# A nanobody against the strand surface of Weissella Veg

The surface of the Weissella Veg protein considered here consisted mainly of β-strands, bordered by loops and a piece of helix. It offered a nanobody (VHH) a mixture of hydrophobic, polar and charged groups.

Target sequence: MPLELNEIKQQLDDHLGQQITLVTHESRHRTIEHQAIVRETFPAVFVLDLEQTGHEFDRASFSYTDILTENIEITFS

Starting nanobody: QVQLVESGGGLVQAGGSLRLSCAASGITLSDYNTGWYRQAPGKERELVAGIVRGSDETYYADSVKGRFTISRDNAKNTVYLQMNSLKPEDTAVYYCAANDPYYGARTYWGQGTQVTVSS

All structures and binding outcomes were computed, and none was measured. Residues were numbered sequentially along each chain, without an antibody numbering scheme. Each variant was made from the parent, the best design up to that point.

## CDR3 and CDR2

Predicted binding after Y102S, in CDR3, was on par with that of the starting design, which remained the parent. Neither could be placed reliably on the target, so the swap of an aromatic ring for a small polar group could not be interpreted through contacts.

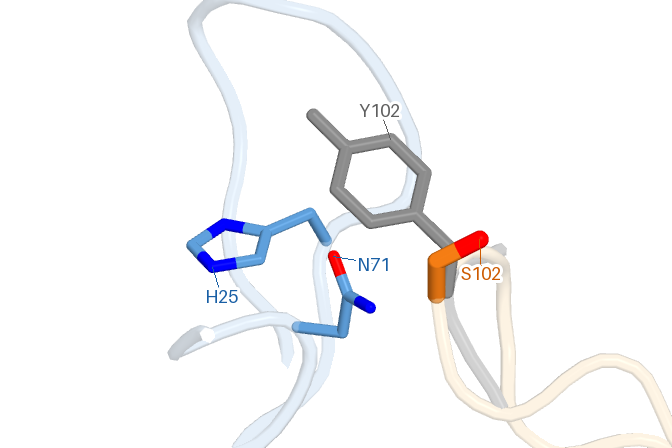
Y102S is shown with target His25 and Asn71, the old side chain in gray, the new in orange and target residues in blue. In every panel, a dashed line is a polar contact in that particular model; the text goes by what most predictions agree on, which may be fewer bonds.

V52Y, in CDR2, gave a looser predicted binder and was dropped. The binding orientation stayed uncertain, leaving the cost of the larger side chain unexplained.

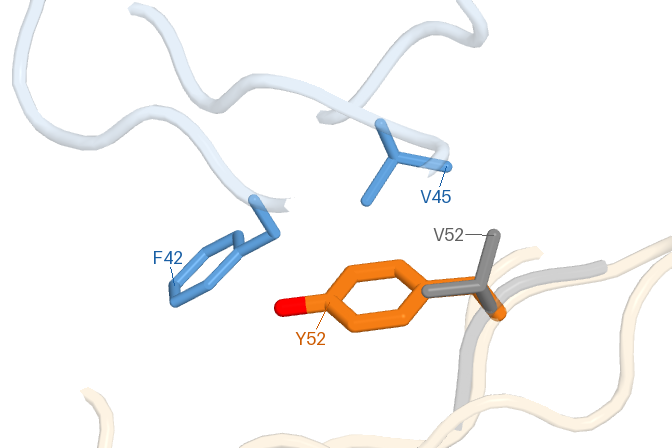
V52Y is shown with target Phe42 and Val45, the old binder laid onto the new pose.

With Y102L, computed affinity was neither raised nor lowered, and the parent stood. Again no dependable complex emerged, so aromatic, polar and aliphatic residues at this position had fared alike.

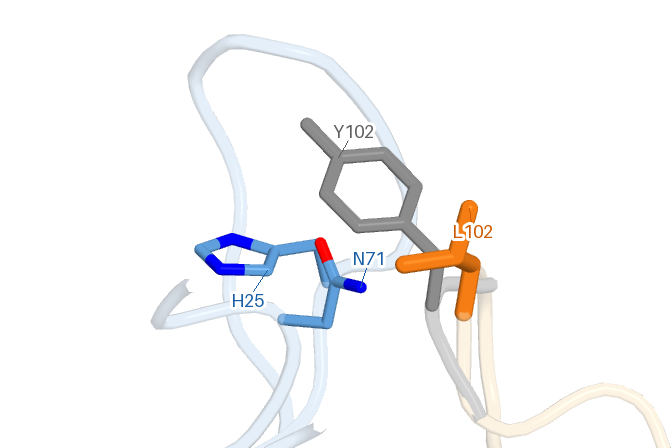
Y102L is shown with target His25 and Asn71.

Variant P101I, in CDR3, had higher predicted affinity and became the parent. The nanobody now took a defined position, with Ile101 against target Phe62, Asp66 and Asn71. Isoleucine probably supplied a hydrophobic partner for the phenyl ring, though removing proline's backbone constraint may also have helped.

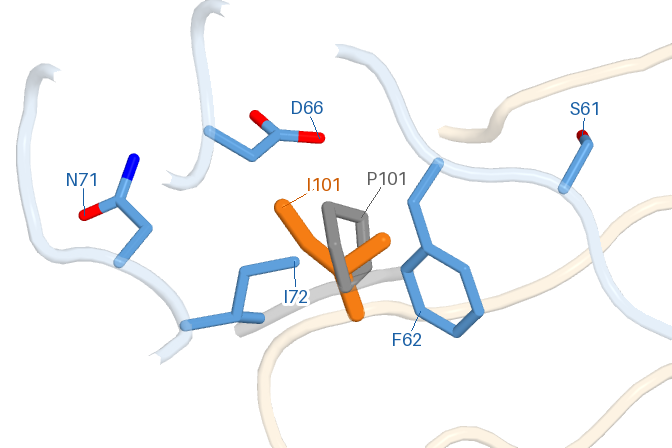
P101I is shown with target Ser61, Phe62, Asp66, Asn71 and Ile72.

## Around target Val45 and Ser61

Modelled binding after Y59M/Y102S/G104L was better than the parent's, and all three mutations were kept. In CDR2, Tyr59 had rested on target Val45 and hydrogen-bonded to Ser61, whereas the flexible Met59 lay against the hydrophobic pair Phe42 and Val45. In CDR3, Ser102 gave up tyrosine's packing on target Asn71 and only grazed Thr24 and His25. Leu104, like the glycine before it, made marginal contact around target Ile32 and His34.

Elsewhere, binder Val52 gained contact with target Ser63, and the backbone of binder Tyr103 bonded to target Thr24 and His34, while binder Ala105 left target Phe62. This variant alone could not assign credit to any one mutation.

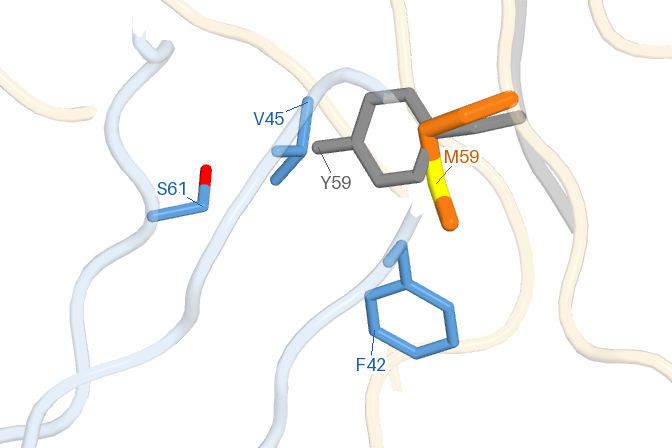
Y59M is shown with target Phe42, Val45 and Ser61.

N33F, in CDR1, produced a far tighter predicted binder and was carried forward. Asn33 had hydrogen-bonded to the backbone of target Ser61; Phe33 instead covered Val45 and Ser61. Binder Asn99 also lost a hydrogen bond to Ser61, while framework Tyr37 gained one. The ring probably extended the hydrophobic cover over Val45, which can be worth more than a hydrogen bond that water could equally supply.

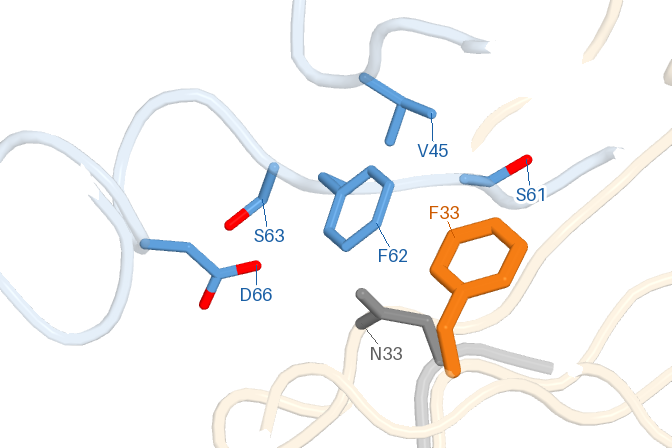
N33F is shown with target Val45, Ser61, Phe62, Ser63 and Asp66.

## Loop positions at the rim

With G54F, in CDR2, predicted affinity was sharply lowered, and the mutation was discarded. Neither residue touched the target consistently, so contacts did not explain the loss. Glycine may have allowed a turn that phenylalanine could not adopt.

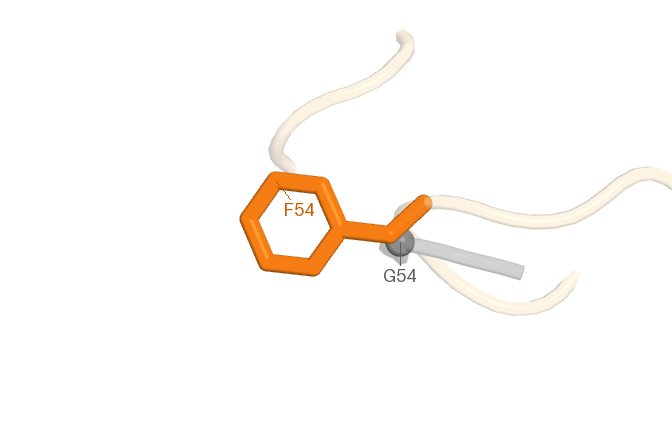
G54F is shown with no target residue near enough to draw.

Variant D100I, in CDR3, had far lower computed affinity and was rejected. Asp100 had only brushed target Phe62, and Ile100 made no lasting contact. However, binder Ile101 lost its packing on target Asn71, and framework Leu47 lost its backbone hydrogen bond to target Glu40. The aspartate may therefore have supported the loop's shape and the seating of the whole domain.

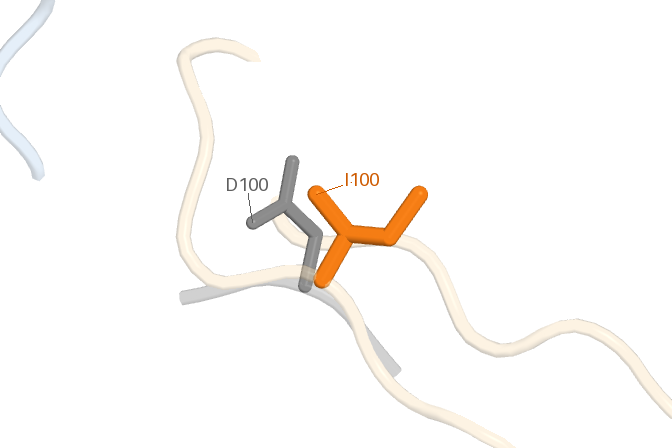
D100I is shown with no target residue near enough to draw.

Predicted binding after L104Q was worse than the parent's, so leucine stayed. Leu104 had lightly touched target Thr24, Ile32 and His34, and glutamine no longer reached Ile32. Binder Ile101 gained contact with target Ile72, and the Ser102 backbone bonded to target Thr24, but these gains apparently did not offset the loss of a nonpolar side chain.

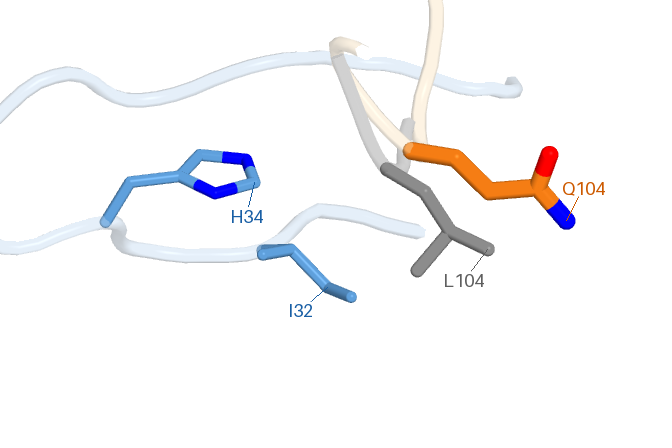
L104Q is shown with target Ile32 and His34.

R53L, in CDR2, gave a tighter modelled binder and the new parent. Arg53 had formed a salt bridge with target Asp66, whereas Leu53 had no persistent partner; meanwhile binder Ala105 returned to target Phe62. Exposed salt bridges often contribute little because both charges are well solvated apart. The benefit was perhaps indirect, through better seating of CDR3.

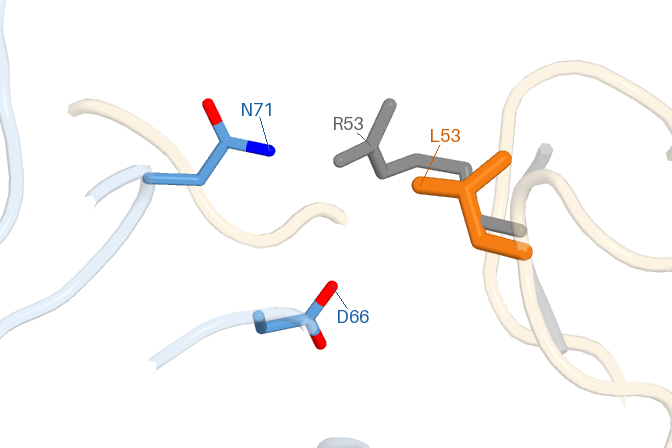
R53L is shown with target Asp66 and Asn71.

## The target loop at Phe42

With the reversion M59Y, expected affinity was greatly lowered, and methionine was retained. Tyrosine kept target Val45 but contacted Ala44 in place of Phe42. The effect reached CDR3, where the Tyr103 backbone lost its bonds to target His25 and His34, and Ala105 came off target Phe62. This isolated one part of the earlier triple mutation: in this parent at least, Met59 mattered, plausibly because it fitted without displacing other contacts.

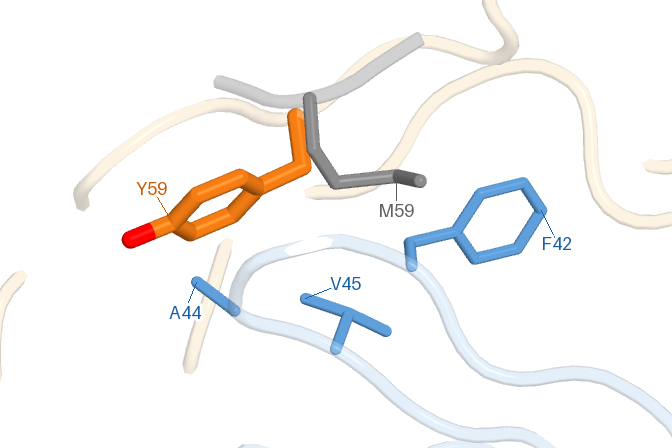
M59Y is shown with target Phe42, Ala44 and Val45.

## CDR3 along the target strands

Variant Y103F had similar predicted affinity and was not adopted. Phenylalanine kept the backbone hydrogen bonds to target Thr24, His25 and His34 and the packing against Glu26, losing only Ile32. The hydroxyl appeared dispensable, as suited a residue that bonded through its main chain.

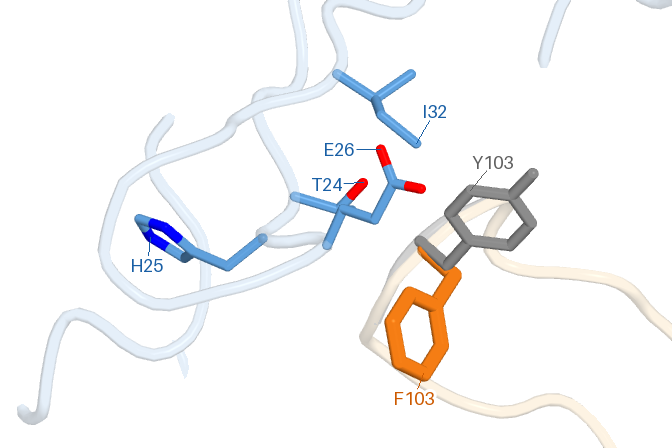
Y103F is shown with target Thr24, His25, Glu26 and Ile32.

Computed binding after T107E was far worse than the parent's, and the variant was dropped. Thr107 had hydrogen-bonded to the backbone of target Arg59; with glutamate, the complex could no longer be modelled with confidence. A longer side chain unable to donate a hydrogen bond probably fitted poorly, and target Asp58 may have repelled its charge.

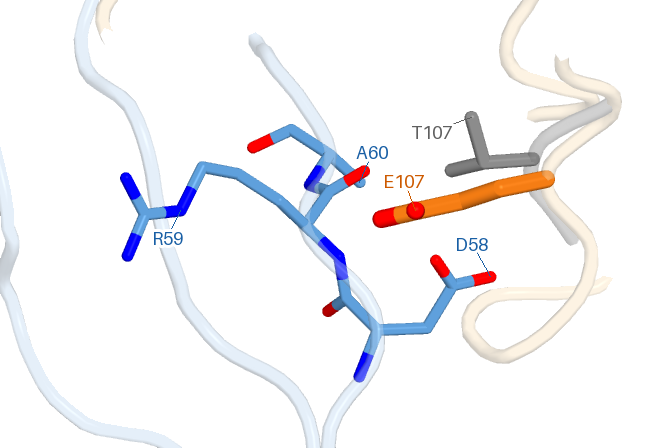
T107E is shown with target Asp58, Arg59 and Ala60, the variant laid onto the parent's pose.

S102N gave a binder predicted to be about as tight as the parent, which stayed. Serine had skimmed target Thr24 and His25, while Asn102 bonded to Thr24 through its backbone. The added bond brought no evident benefit, consistent with this position's earlier tolerance.

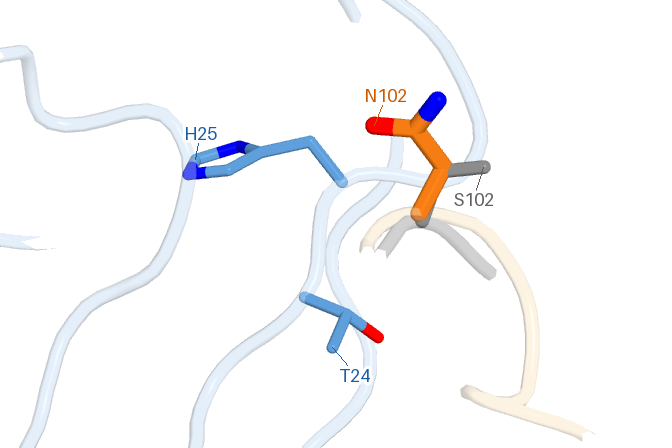
S102N is shown with target Thr24 and His25.

With T107D, predicted affinity fell steeply, and threonine was kept. Where Thr107 had bonded to the target Arg59 backbone, aspartate left no reliable binding mode. Since both acids failed, their charge or the missing threonine hydroxyl was a likelier cause than length.

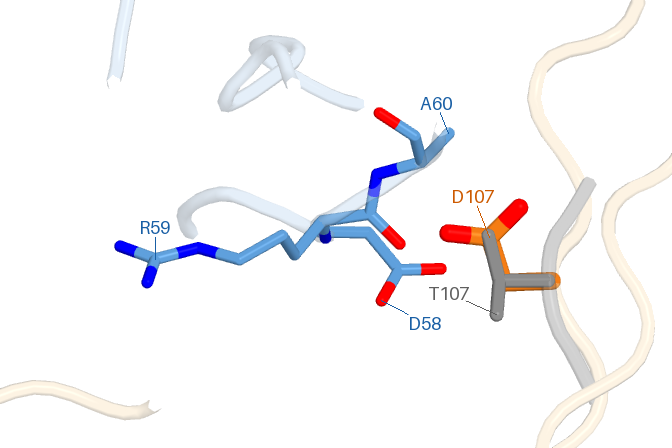
T107D is shown with target Asp58, Arg59 and Ala60, the variant laid onto the parent's pose.

## Across target Ala44, Val45 and Phe62

Variant F33L had much lower modelled affinity and was set aside. Leucine touched target Ser61 and Phe62 but lost Val45, and a new bond from the binder's Thr107 backbone to target Asp58 did not compensate. Hydrophobicity alone seemed insufficient, as neither leucine nor the original asparagine reached Val45 as the ring did.

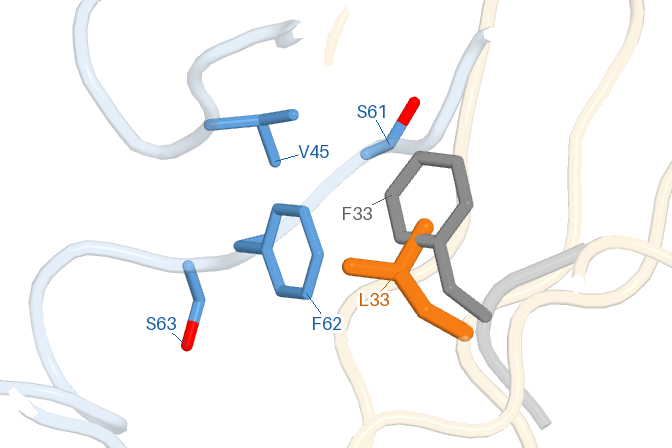
F33L is shown with target Val45, Ser61, Phe62 and Ser63.

Predicted binding after E57Y, in CDR2, was worse, and the parent was unchanged. Tyrosine turned glutamate's glancing contact with target Ala44 into real packing, so the contacts did not account for the decline.

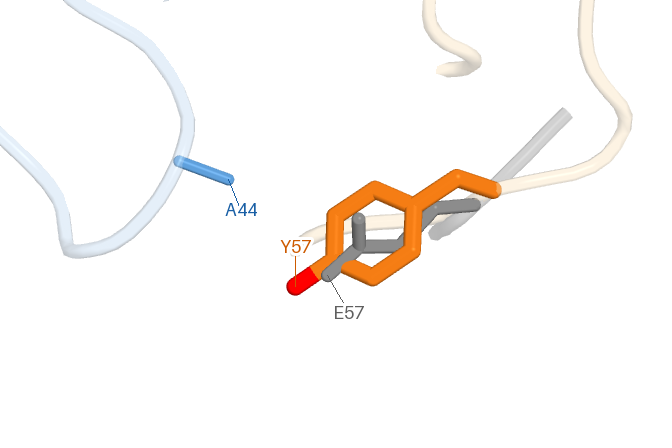
E57Y is shown with target Ala44.

F33D/L104G/A105G gave a far looser predicted binder and was discarded. In the parent, Phe33 had covered target Val45 and Ser61, Leu104 had brushed Ile32, His34 and Leu50, and Ala105 had rested on Phe62. The variant could not be placed reliably. Lost nonpolar surface, a charge near Val45 and a floppier CDR3 were all plausible causes, but could not be separated.

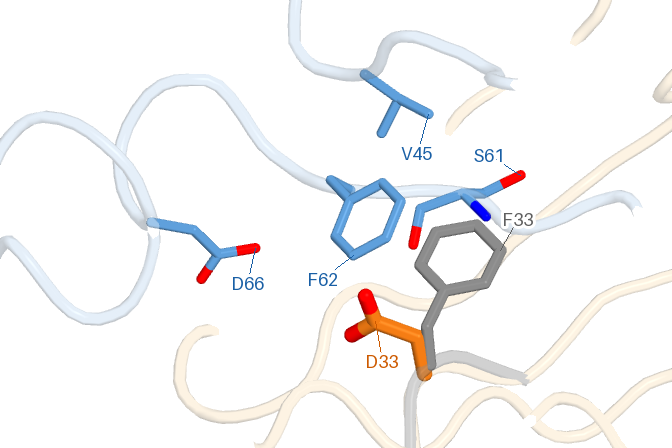
F33D is shown with target Val45, Ser61, Phe62 and Asp66, the variant laid onto the parent's pose.

With A105Y, computed affinity was greatly lowered, and alanine stayed. Its methyl group had sat against target Phe62, whereas tyrosine only grazed Gln52, and the binder's Tyr103 backbone lost its bond to target His34. The space was probably too small for a ring.

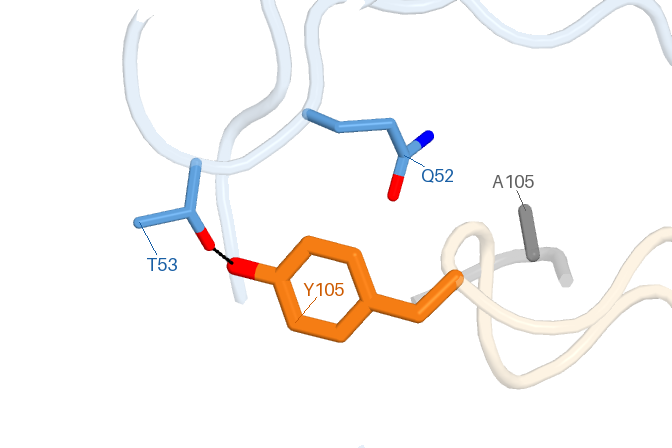
A105Y is shown with target Gln52 and Thr53, the old binder laid onto the new pose.

## The whole interface

The best design carried N33F/R53L/Y59M/P101I/Y102S/G104L. It was predicted to bind far better than the starting nanobody, through a confidently modelled interface.

Final sequence: QVQLVESGGGLVQAGGSLRLSCAASGITLSDYFTGWYRQAPGKERELVAGIVLGSDETMYADSVKGRFTISRDNAKNTVYLQMNSLKPEDTAVYYCAANDISYLARTYWGQGTQVTVSS

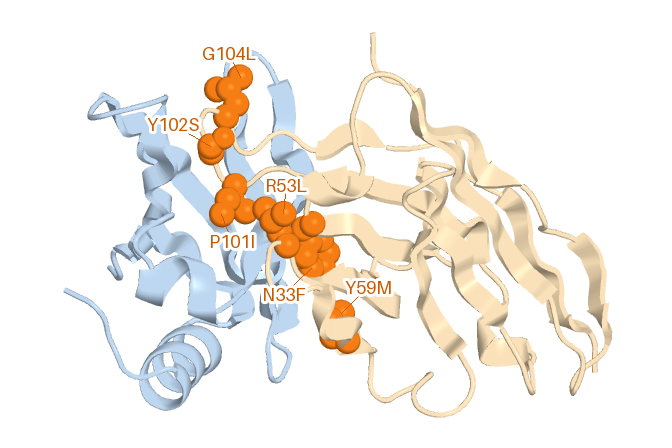
The final complex is shown with the target in pale blue, the binder in pale orange and side chains that differ from the start as orange spheres.

The framework also took part. Binder Tyr37, Glu44, Arg45 and Trp109 surrounded target Arg59, with Glu44 forming a salt bridge, and binder Leu47 lay against target Phe42 and Val47. Binder Glu46 sat near the like charge of target Glu40. None of these positions was varied.

The predictions favored closely fitted nonpolar side chains on the binder: an aromatic ring at 33 over target Val45, flexible methionine at 59 against Phe42 and Val45, and isoleucine at 101 with a small alanine at 105 against Phe62. They also favored keeping the hydrogen bonds made by binder Thr107 and the backbone of residue 103. Gly54, Asp100, Leu53, Glu57 and Leu104 were preferred to the alternatives tried despite little direct contact, while position 102 was tolerant and 103 accepted either tyrosine or phenylalanine. The choices to avoid were acids at 107, smaller residues at 33, and the bulky aromatics tried at 52, 54, 57, 59 and 105.